# Designing a nanobody against a Pseudomonas phage tail protein

Target, phage tail protein from Pseudomonas: MNFPVYAKVGENFQQVGGDCPSGYILMVGARPEDDRAAEYVAMADGTWAIDPMIAYRAAVEIETAWRSAELLVVADQLLRIEDGDPAALSGNDRQWRDYRIQLRAWAEGADHFPDAAYRPVRPVAA

Starting nanobody, numbered sequentially along the chain: DVQLQESGGGLVQAGGSLRLSCAASGSISRFNLLGWWRQAPGKEREFVARISKRGLTSLADSVKGRFTISIDSAENTLALQMNRLKPEDTAVYYCFAERSEQYWGQGTQVTVSS

In silico complex, binder last:
């Protein structure tokens, strides 16, 4: 069953069904169903579009969180390598330390940040 | 059908903390958006926080720095950690989930006394 979709221009939330709330408009259709759902806003013409500012802030948040988690992985790896732990991932001490330097630089102001396609890459082989 | 059930609400003094949980009757990972909204008596329901499938979080300006939204995949729950609570945070808090359809919980009362 297809219900009408209402939204307030400039906002992400959509009301599905019911009567149109004050200040809302009837949308042409539902907000796209994808992993970027939080980045769409309602446009005055009734369509949904990615808001570049929201998309940028979202990407920064994702990349910052990913970087923080990776720094913990590096810290554990360097200890495992020092211990001679056979469970250590591929790569030697120097390679993991170089990766850590790259991760620390992966922040606002860095080339291509926050484009996930340009993330620093873990050592693959020693 | 998706069933959402909130828990963790209650009475707390200003400056205190509460952790709300929302249990889902299906895999919570299938939703593109999960979130929390709140409604005080006589007021419109207002956005509090949302988290996307990619892990992107958004919070209302009024709660930034005080509230944290998270997903516990192992427990199949959505959580809202509320710190430094203020009397103006008093409301019924609703769990929200969306894929192609929208689902709302029944709400849990949060009361912050001065």
């Amino acid at each position: 069953m297809n219900f009408p979709v209402y939204a307030k221009v400039g906002e992400n939330f959509q009301q599905v069904g019911g009567d149109c709330p004050s200040g809302y408009i009837l949308m042409v259709g539902a907000r796209p169903e994808d992993d970027r759902a939080a980045e769409y806003v309602a446009m005055a013409d009734g369509t949904w579009a990615i808001d570049p500012m929201i998309a940028y802030r979202a990407a920064v948040e994702i990349e910052t969180a990913w970087r923080s988690a990776e720094l913990l992985v590096v810290a554990d790896q360097l200890l495992r390598i020092e211990d001679g732990d056979p469970a250590a991932l591929s790569g030697n001490d120097r390679q993991w330390r170089d990766y850590r330097i790259q991760l620390r630089a992966w922040a606002e102001g860095a080339d291509h940040f926050p484009d996930a396609a340009y993330r620093p890459v873990r050592p693959v082989a020693a | 059908d998706v069933q959402l059930q909130e828990s963790g609400g209650g009475l707390v003094q200003a400056g205190g903390s509460l952790r709300l949980s929302c249990a889902a009757s299906g895999s919570i990972s299938r939703f593109n958006l999960l979130g929390w909204w709140r409604q005080a008596p006589g007021k419109e329901r207002e956005f509090v926080a949302r988290i996307s499938k990619r892990g992107l979080t958004s919070l209302a300006d009024s709660v930034k720095g005080r509230f944290t939204i998270s997903i516990d995949s192992a427990e199949n729950t959505l959580a809202l950690q509320m710190n430094r609570l203020k009397p103006e945070d008093t409301a019924v808090y609703y769990c929200f989930a969306e894929r192609s359809e929208q689902y709302w919980g029944q709400g849990t009362q949060v009361t912050v006394s001065s």

All structures here are computed models, and "better" or "worse" binding means a shift in a structure prediction model's interface score for that variant, not a laboratory measurement.

## L33Y + Q102N

This design pairs L33Y in CDR1 with Q102N in CDR3, and predicted binding is reduced. In the starting design, L33 packs against the target's A37 and A38, while the side chain of Q102 hydrogen-bonds to the backbone of Q14 and packs on V16. The variant's model settles on no definite placement, so its new contacts can't be read. Tyrosine's added bulk and polarity may suit the two alanines poorly, but the pair doesn't show which mutation matters. The starting design remains the best so far.

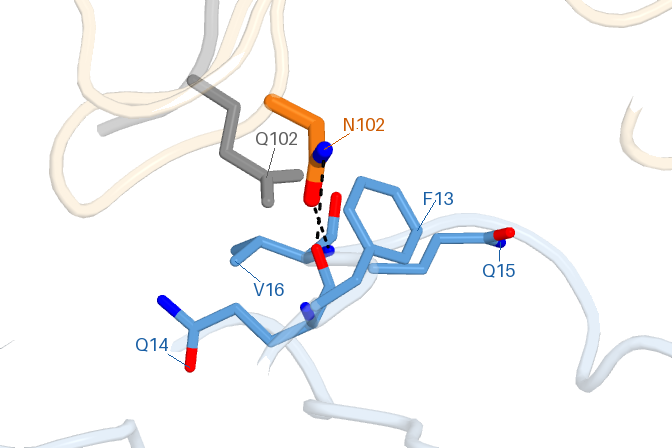
Q102N near target residues F13, Q14, Q15 and V16, with the old side chain in gray, the new one in orange and the target in blue. In every panel, a dashed line is a polar contact in that particular model; a bond that most other predictions lack is treated as absent in the text.

## L33Y + T57W

L33Y is now joined by T57W in CDR2, and the design scores below the starting design in the predictions. T57 offers a backbone hydrogen bond to the target's E61, and L33 again covers A37 and A38. No reliable pose emerges for the variant. Tryptophan is much larger than threonine and may disturb the loop, though L33Y could equally be responsible. The starting design is kept.

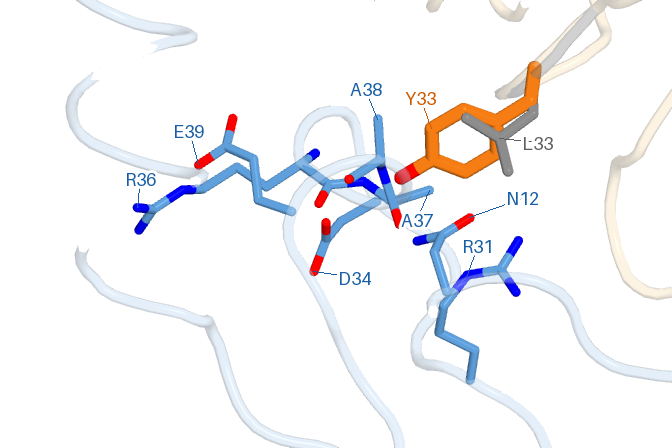
L33Y laid onto the earlier design's pose, near target residues including A37, A38 and E39.

## R54Y + L56F

Both mutations fall in CDR2, and together they are predicted to diminish binding. R54 forms a salt bridge with the target's E39 and packs on D35, R36 and I62, despite sitting close to the like-charged R36. L56 packs on A58. Tyrosine can't replace the salt bridge, a likely cost, but the model of the variant is too uncertain to show what L56F does. The starting design still stands.

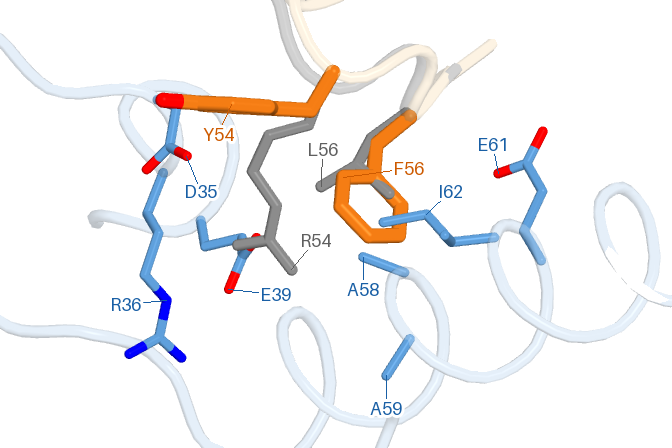
R54Y and L56F laid onto the earlier design's pose, near target residues including D35, R36, E39, A58 and I62.

## N32Y + Q102N

Here Q102N is paired with N32Y in CDR1, and predicted binding is improved. N32 has only slight contact with the target's E33, D34 and A37; Y32 packs firmly on E33 and D34. The shorter N102 side chain still hydrogen-bonds to the backbone of Q14 and adds the backbone of V16. S100 gains a backbone hydrogen bond to E33, while T57 loses its own to E61. The larger aromatic ring plausibly helps by covering more surface, but the two mutations aren't separated. Both carry forward in the best design so far.

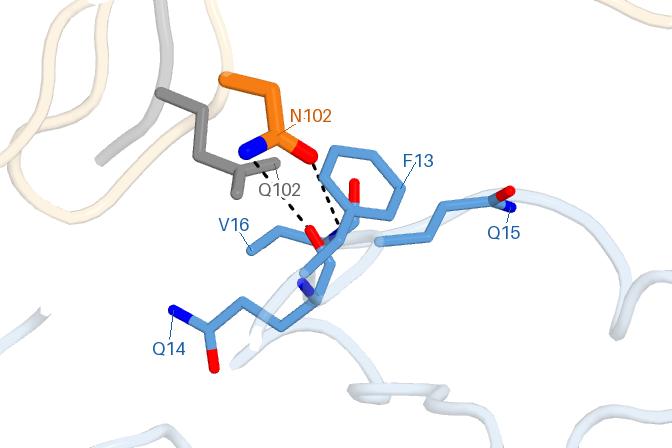
Q102N near target residues F13, Q14, Q15 and V16.

## Y32K + N102S

Replacing Y32 with lysine and N102 with serine is predicted to be strongly harmful. Y32 had been packing on E33 and D34, and N102 bonding to the backbone of Q14 and V16. Lysine's positive charge might seem a good match for two acidic residues, yet the variant has no dependable pose in which to see such a pairing. Losing the aromatic ring is one possible reason; serine's shorter side chain is another. The best design so far keeps Y32 and N102.

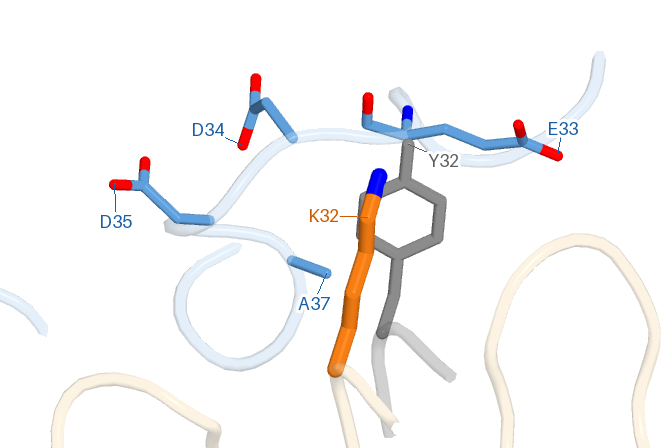
Y32K near target residues E33, D34, D35 and A37.

## L33V + R54F

With L33V in CDR1 and R54F in CDR2, the design is predicted to bind much worse. L33 packs on A37 and A38, and R54 holds its salt bridge with E39 while packing on D35 and I62. Phenylalanine is bulky but uncharged, so that salt bridge can't form, which probably contributes. Valine is also smaller than leucine, and with no clear pose the two effects can't be divided. Neither mutation is kept.

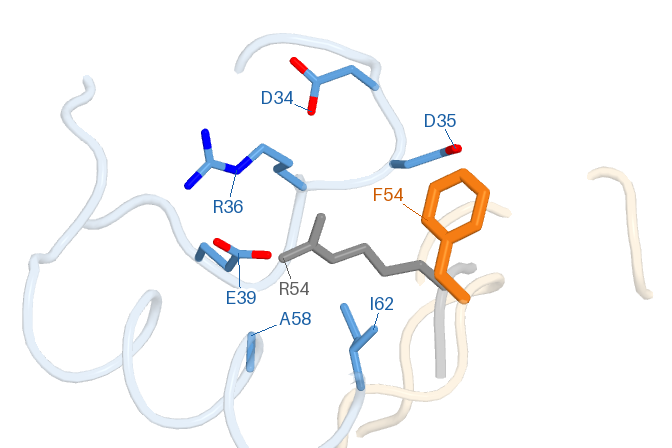
R54F laid onto the earlier design's pose, near target residues including D35, R36, E39 and I62.

## L33F + K53L

This design puts phenylalanine at 33 and leucine at 53, in CDR2, and its predicted binding falls sharply. L33 sits on A37 and A38, whereas K53 only grazes D35. The variant's placement is unresolved. The bigger ring at 33 may fit poorly against the alanines, although K53L also removes a positive charge near an acidic residue. The best design so far is unchanged.

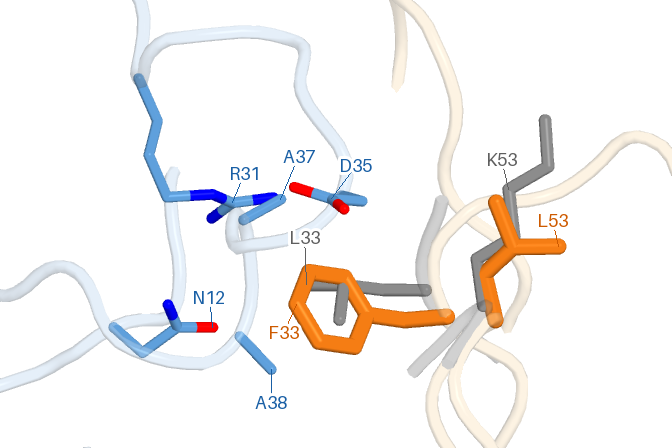
L33F and K53L near target residues N12, R31, D35, A37 and A38.

## L56I + E101S

Combining L56I in CDR2 with E101S in CDR3 is predicted to boost binding. L56 packs on A38, E39 and A58; I56 keeps A58 and picks up I62. At 101, glutamate's slight contact with F3 gives way to an equally slight one between serine and V16. These modest changes don't clearly explain the gain, nor show which mutation brings it. I56 and S101 join the best design so far.

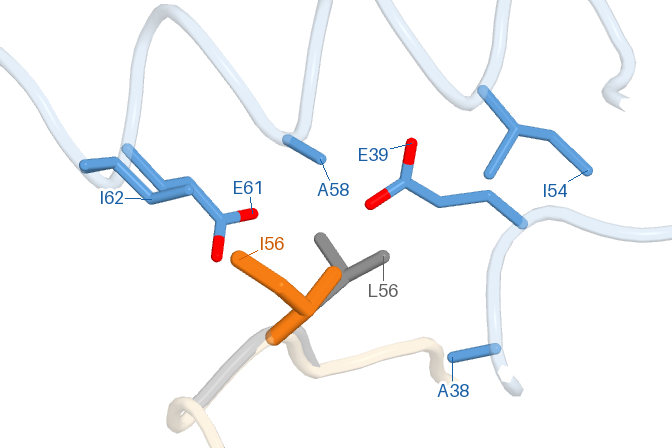
L56I near target residues including A38, E39, A58 and I62.

## S52D + E98Q

S52D in CDR2 and E98Q in CDR3 together give a design that scores far below the best so far in the predictions. S52 lies lightly against D35 and A38. E98 makes a salt bridge with the target's R31, as well as hydrogen-bonding to and packing on Q14. Glutamine is neutral and can't maintain the salt bridge, a probable part of the loss, but S52D may contribute and no trustworthy pose separates them. S52 and E98 stay.

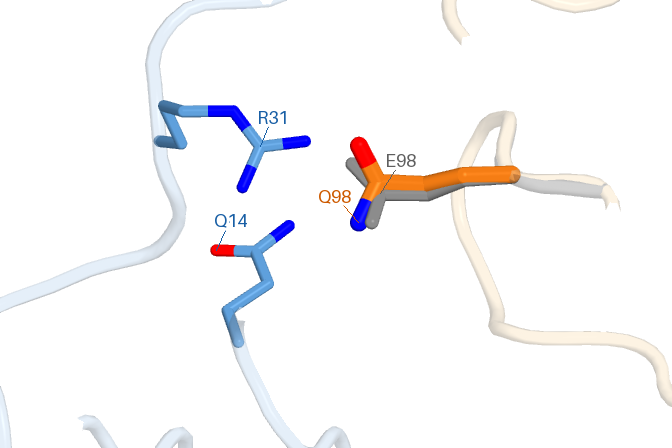
E98Q laid onto the earlier design's pose, near target residues Q14 and R31.

## T57K + S101L

T57K in CDR2 comes with S101L in CDR3, and this design is predicted to bind better. K57 touches E61 only lightly, just as T57 did, with no salt bridge modelled. L101 replaces serine's faint contact with V16 by packing on F3. That new hydrophobic contact is the likelier source of the gain, though the mutations weren't tried apart. K57 and L101 are carried forward.

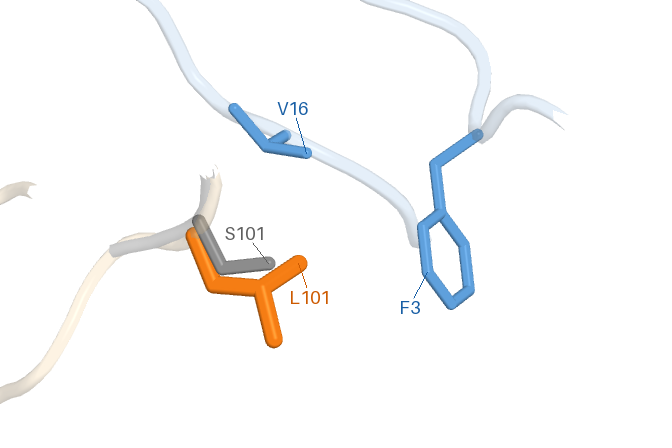
S101L near target residues F3 and V16.

## I56L + N102Q

Both mutations restore residues of the starting nanobody, and predicted binding is reduced. L56 keeps its packing on A58 but loses I62. Q102 retains N102's contacts: hydrogen bonds to the backbone of Q14 and V16, and packing on V16. Elsewhere, E98 no longer packs on Q14, nor L101 on F3. The weaker packing may explain the drop, without showing which mutation causes it. I56 and N102 remain.

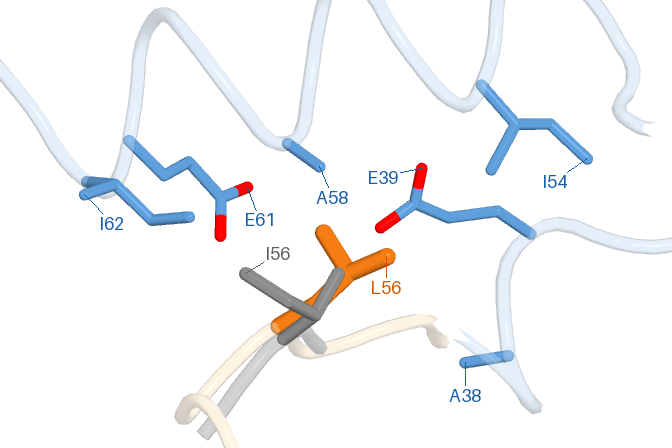
I56L near target residues including A38, E39, A58 and I62.

## I56A + S58N

This CDR2 pair trims isoleucine to alanine and swaps S58 for asparagine; predicted binding is improved. I56 had packed on A58 and I62, while A56 packs on E39. S58 had no steady contact, and N58 lightly meets A38 and I54. Around them, R50 now packs on A38, K53 packs on D35, and the S52 side chain hydrogen-bonds to the backbone of D35; N102 loses its packing on V16. The smaller residue may let neighboring side chains approach, but S58N could share the credit. Both mutations enter the best design so far.

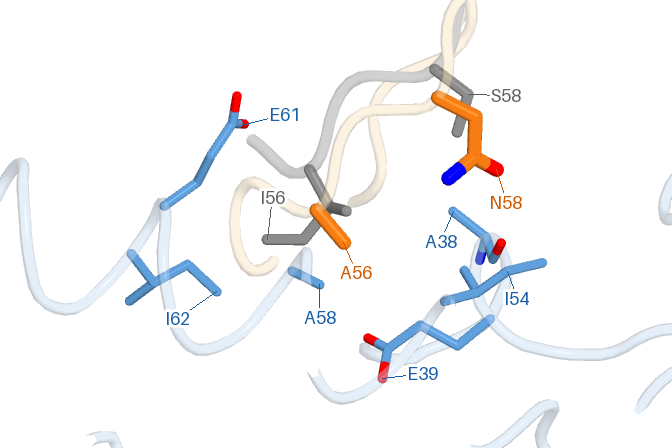
I56A and S58N near target residues including A38, E39, I54, A58 and I62.

## Y32E + S52G

Changing Y32 to glutamate and S52 to glycine is predicted to diminish binding greatly. E32 still packs on E33 but loses D34, and now places like charges close together, a plausible source of repulsion. G52 has no side chain to hydrogen-bond to the backbone of D35. R50 trades its bond to N12 for one to the backbone of A38, while L33 loses A37 and L101 loses F3. The best design so far keeps Y32 and S52.

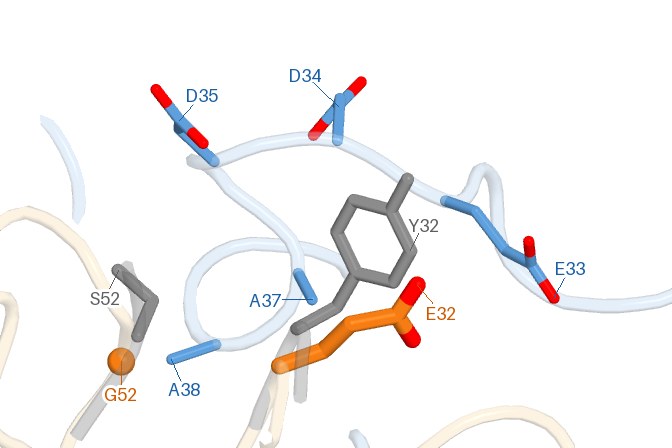
Y32E and S52G near target residues E33, D34, D35, A37 and A38.

## R54S + R99G

R54S in CDR2 and R99G in CDR3 produce a much worse predicted score. R54 has the salt bridge with E39 and packing on D35, R36 and I62; R99 merely brushes E33. Serine is too short and uncharged to replace the arginine, which probably matters, although R99G isn't ruled out and the variant's pose is unclear. Both arginines are retained.

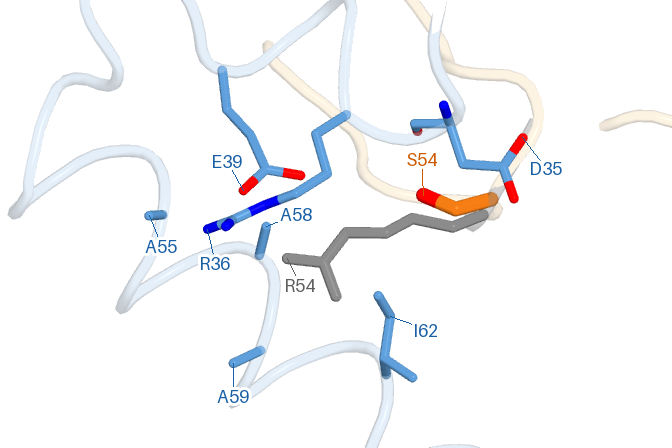
R54S laid onto the earlier design's pose, near target residues including D35, R36, E39 and I62.

## G55R + A56G

These neighboring CDR2 mutations are predicted to be very harmful together. G55 lightly touches I62, and A56 packs on E39. Arginine is far larger than glycine and may crowd the interface, while A56G removes a small packing group. Without a settled pose, the damage can't be assigned to either. G55 and A56 stay.

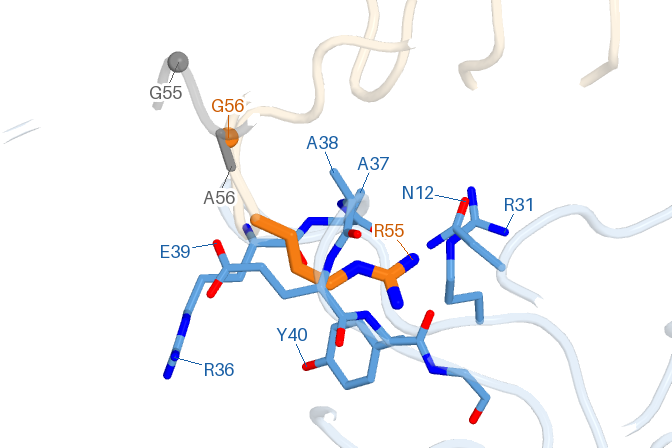
G55R and A56G laid onto the earlier design's pose, near target residues including R36, A38 and E39.

## Y32F + K57T

Y32F in CDR1, combined with a return to threonine at 57, is predicted to be helpful. F32 keeps the packing on E33 and D34. T57 replaces lysine's light touch on E61 with packing and hydrogen bonds from both backbone and side chain. A56 shifts from E39 to A58. The added contacts at E61 plausibly account for the gain, though Y32F isn't tested alone. F32 and T57 carry forward.

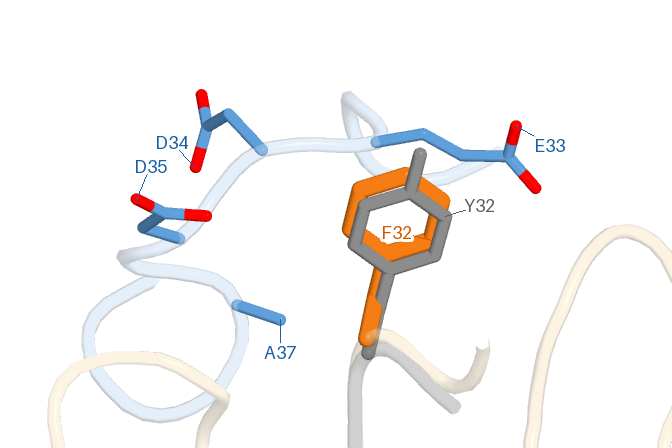
Y32F near target residues E33, D34, D35 and A37.

## F32Y + L33F

Returning F32 to tyrosine while changing L33 to phenylalanine is predicted to bind far worse. F32 packs on E33 and D34, L33 on A37 and A38, and the variant yields no firm pose. Tyrosine had served at 32 in earlier best designs, so the bulkier residue at 33 is the likelier problem, but this remains an inference. F32 and L33 are kept.

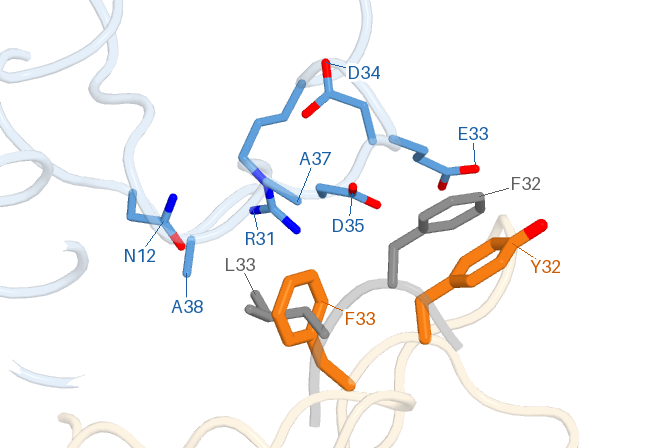
F32Y and L33F near target residues including E33, D34, A37 and A38.

## S100T + N102F

In CDR3, S100T and N102F together sharply reduce predicted binding. T100 preserves S100's hydrogen bonds to E33, from backbone and side chain alike. F102 packs on F13 but gives up N102's bonds to the backbone of Q14 and V16, which phenylalanine's nonpolar side chain can't make. Also lost are a backbone-to-backbone bond between R54 and D35, F96's packing on F13 and L101's on F3. N102F is the likelier cause, and neither mutation is adopted.

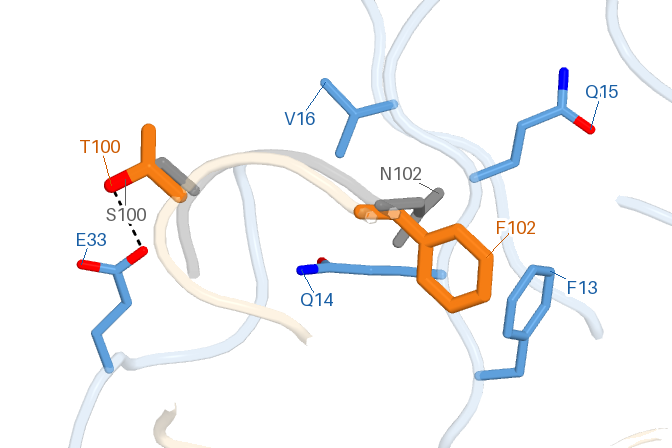
S100T and N102F near target residues F13, Q14, Q15, V16 and E33.

## The overall best design

The overall best design is the one reached with Y32F + K57T. Relative to the start it carries N32F, L56A, S58N, E101L and Q102N, and its predicted binding is far better.

Final nanobody: DVQLQESGGGLVQAGGSLRLSCAASGSISRFFLLGWWRQAPGKEREFVARISKRGATNLADSVKGRFTISIDSAENTLALQMNRLKPEDTAVYYCFAERSLNYWGQGTQVTVSS

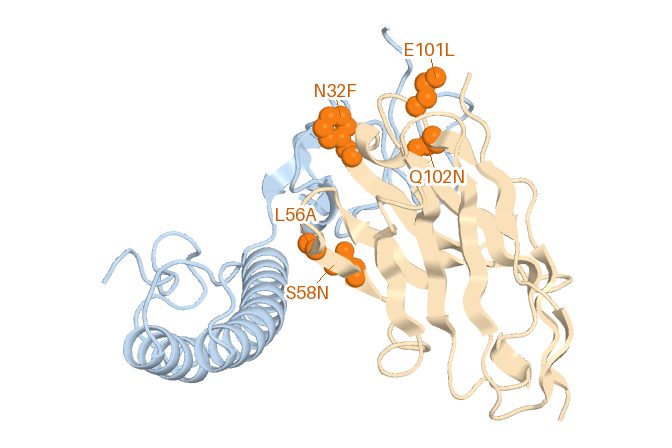
The whole final complex, with the target in pale blue, the binder in pale orange and side chains that differ from the start as orange spheres.

## What this target wants from a binder

The predictions favor an aromatic residue at 32, lying over the target's E33 and D34; lysine and glutamate both appear in much weaker designs. At 33, leucine suits A37 and A38, and every design with tyrosine, valine or phenylalanine there loses, always alongside another mutation.

In CDR2, keep R54 for its salt bridge with E39: tyrosine, phenylalanine and serine all feature in losing pairs. A small alanine at 56 and threonine at 57 belong to the best design, but 56 also tolerated isoleucine and 57 lysine along the way. Avoid glycine at 56 next to arginine at 55. Keep S52, whose side chain reaches the backbone of D35.

In CDR3, E98 is worth keeping for R31 and Q14, and a hydrophobic leucine at 101 for F3. At 102, asparagine, a compact polar residue, is favored for reaching the backbone of Q14 and V16; serine, glutamine and phenylalanine there all came in losing pairs. Since every design changed two residues, these preferences are best treated as strong hints, and single mutations would test them most cleanly.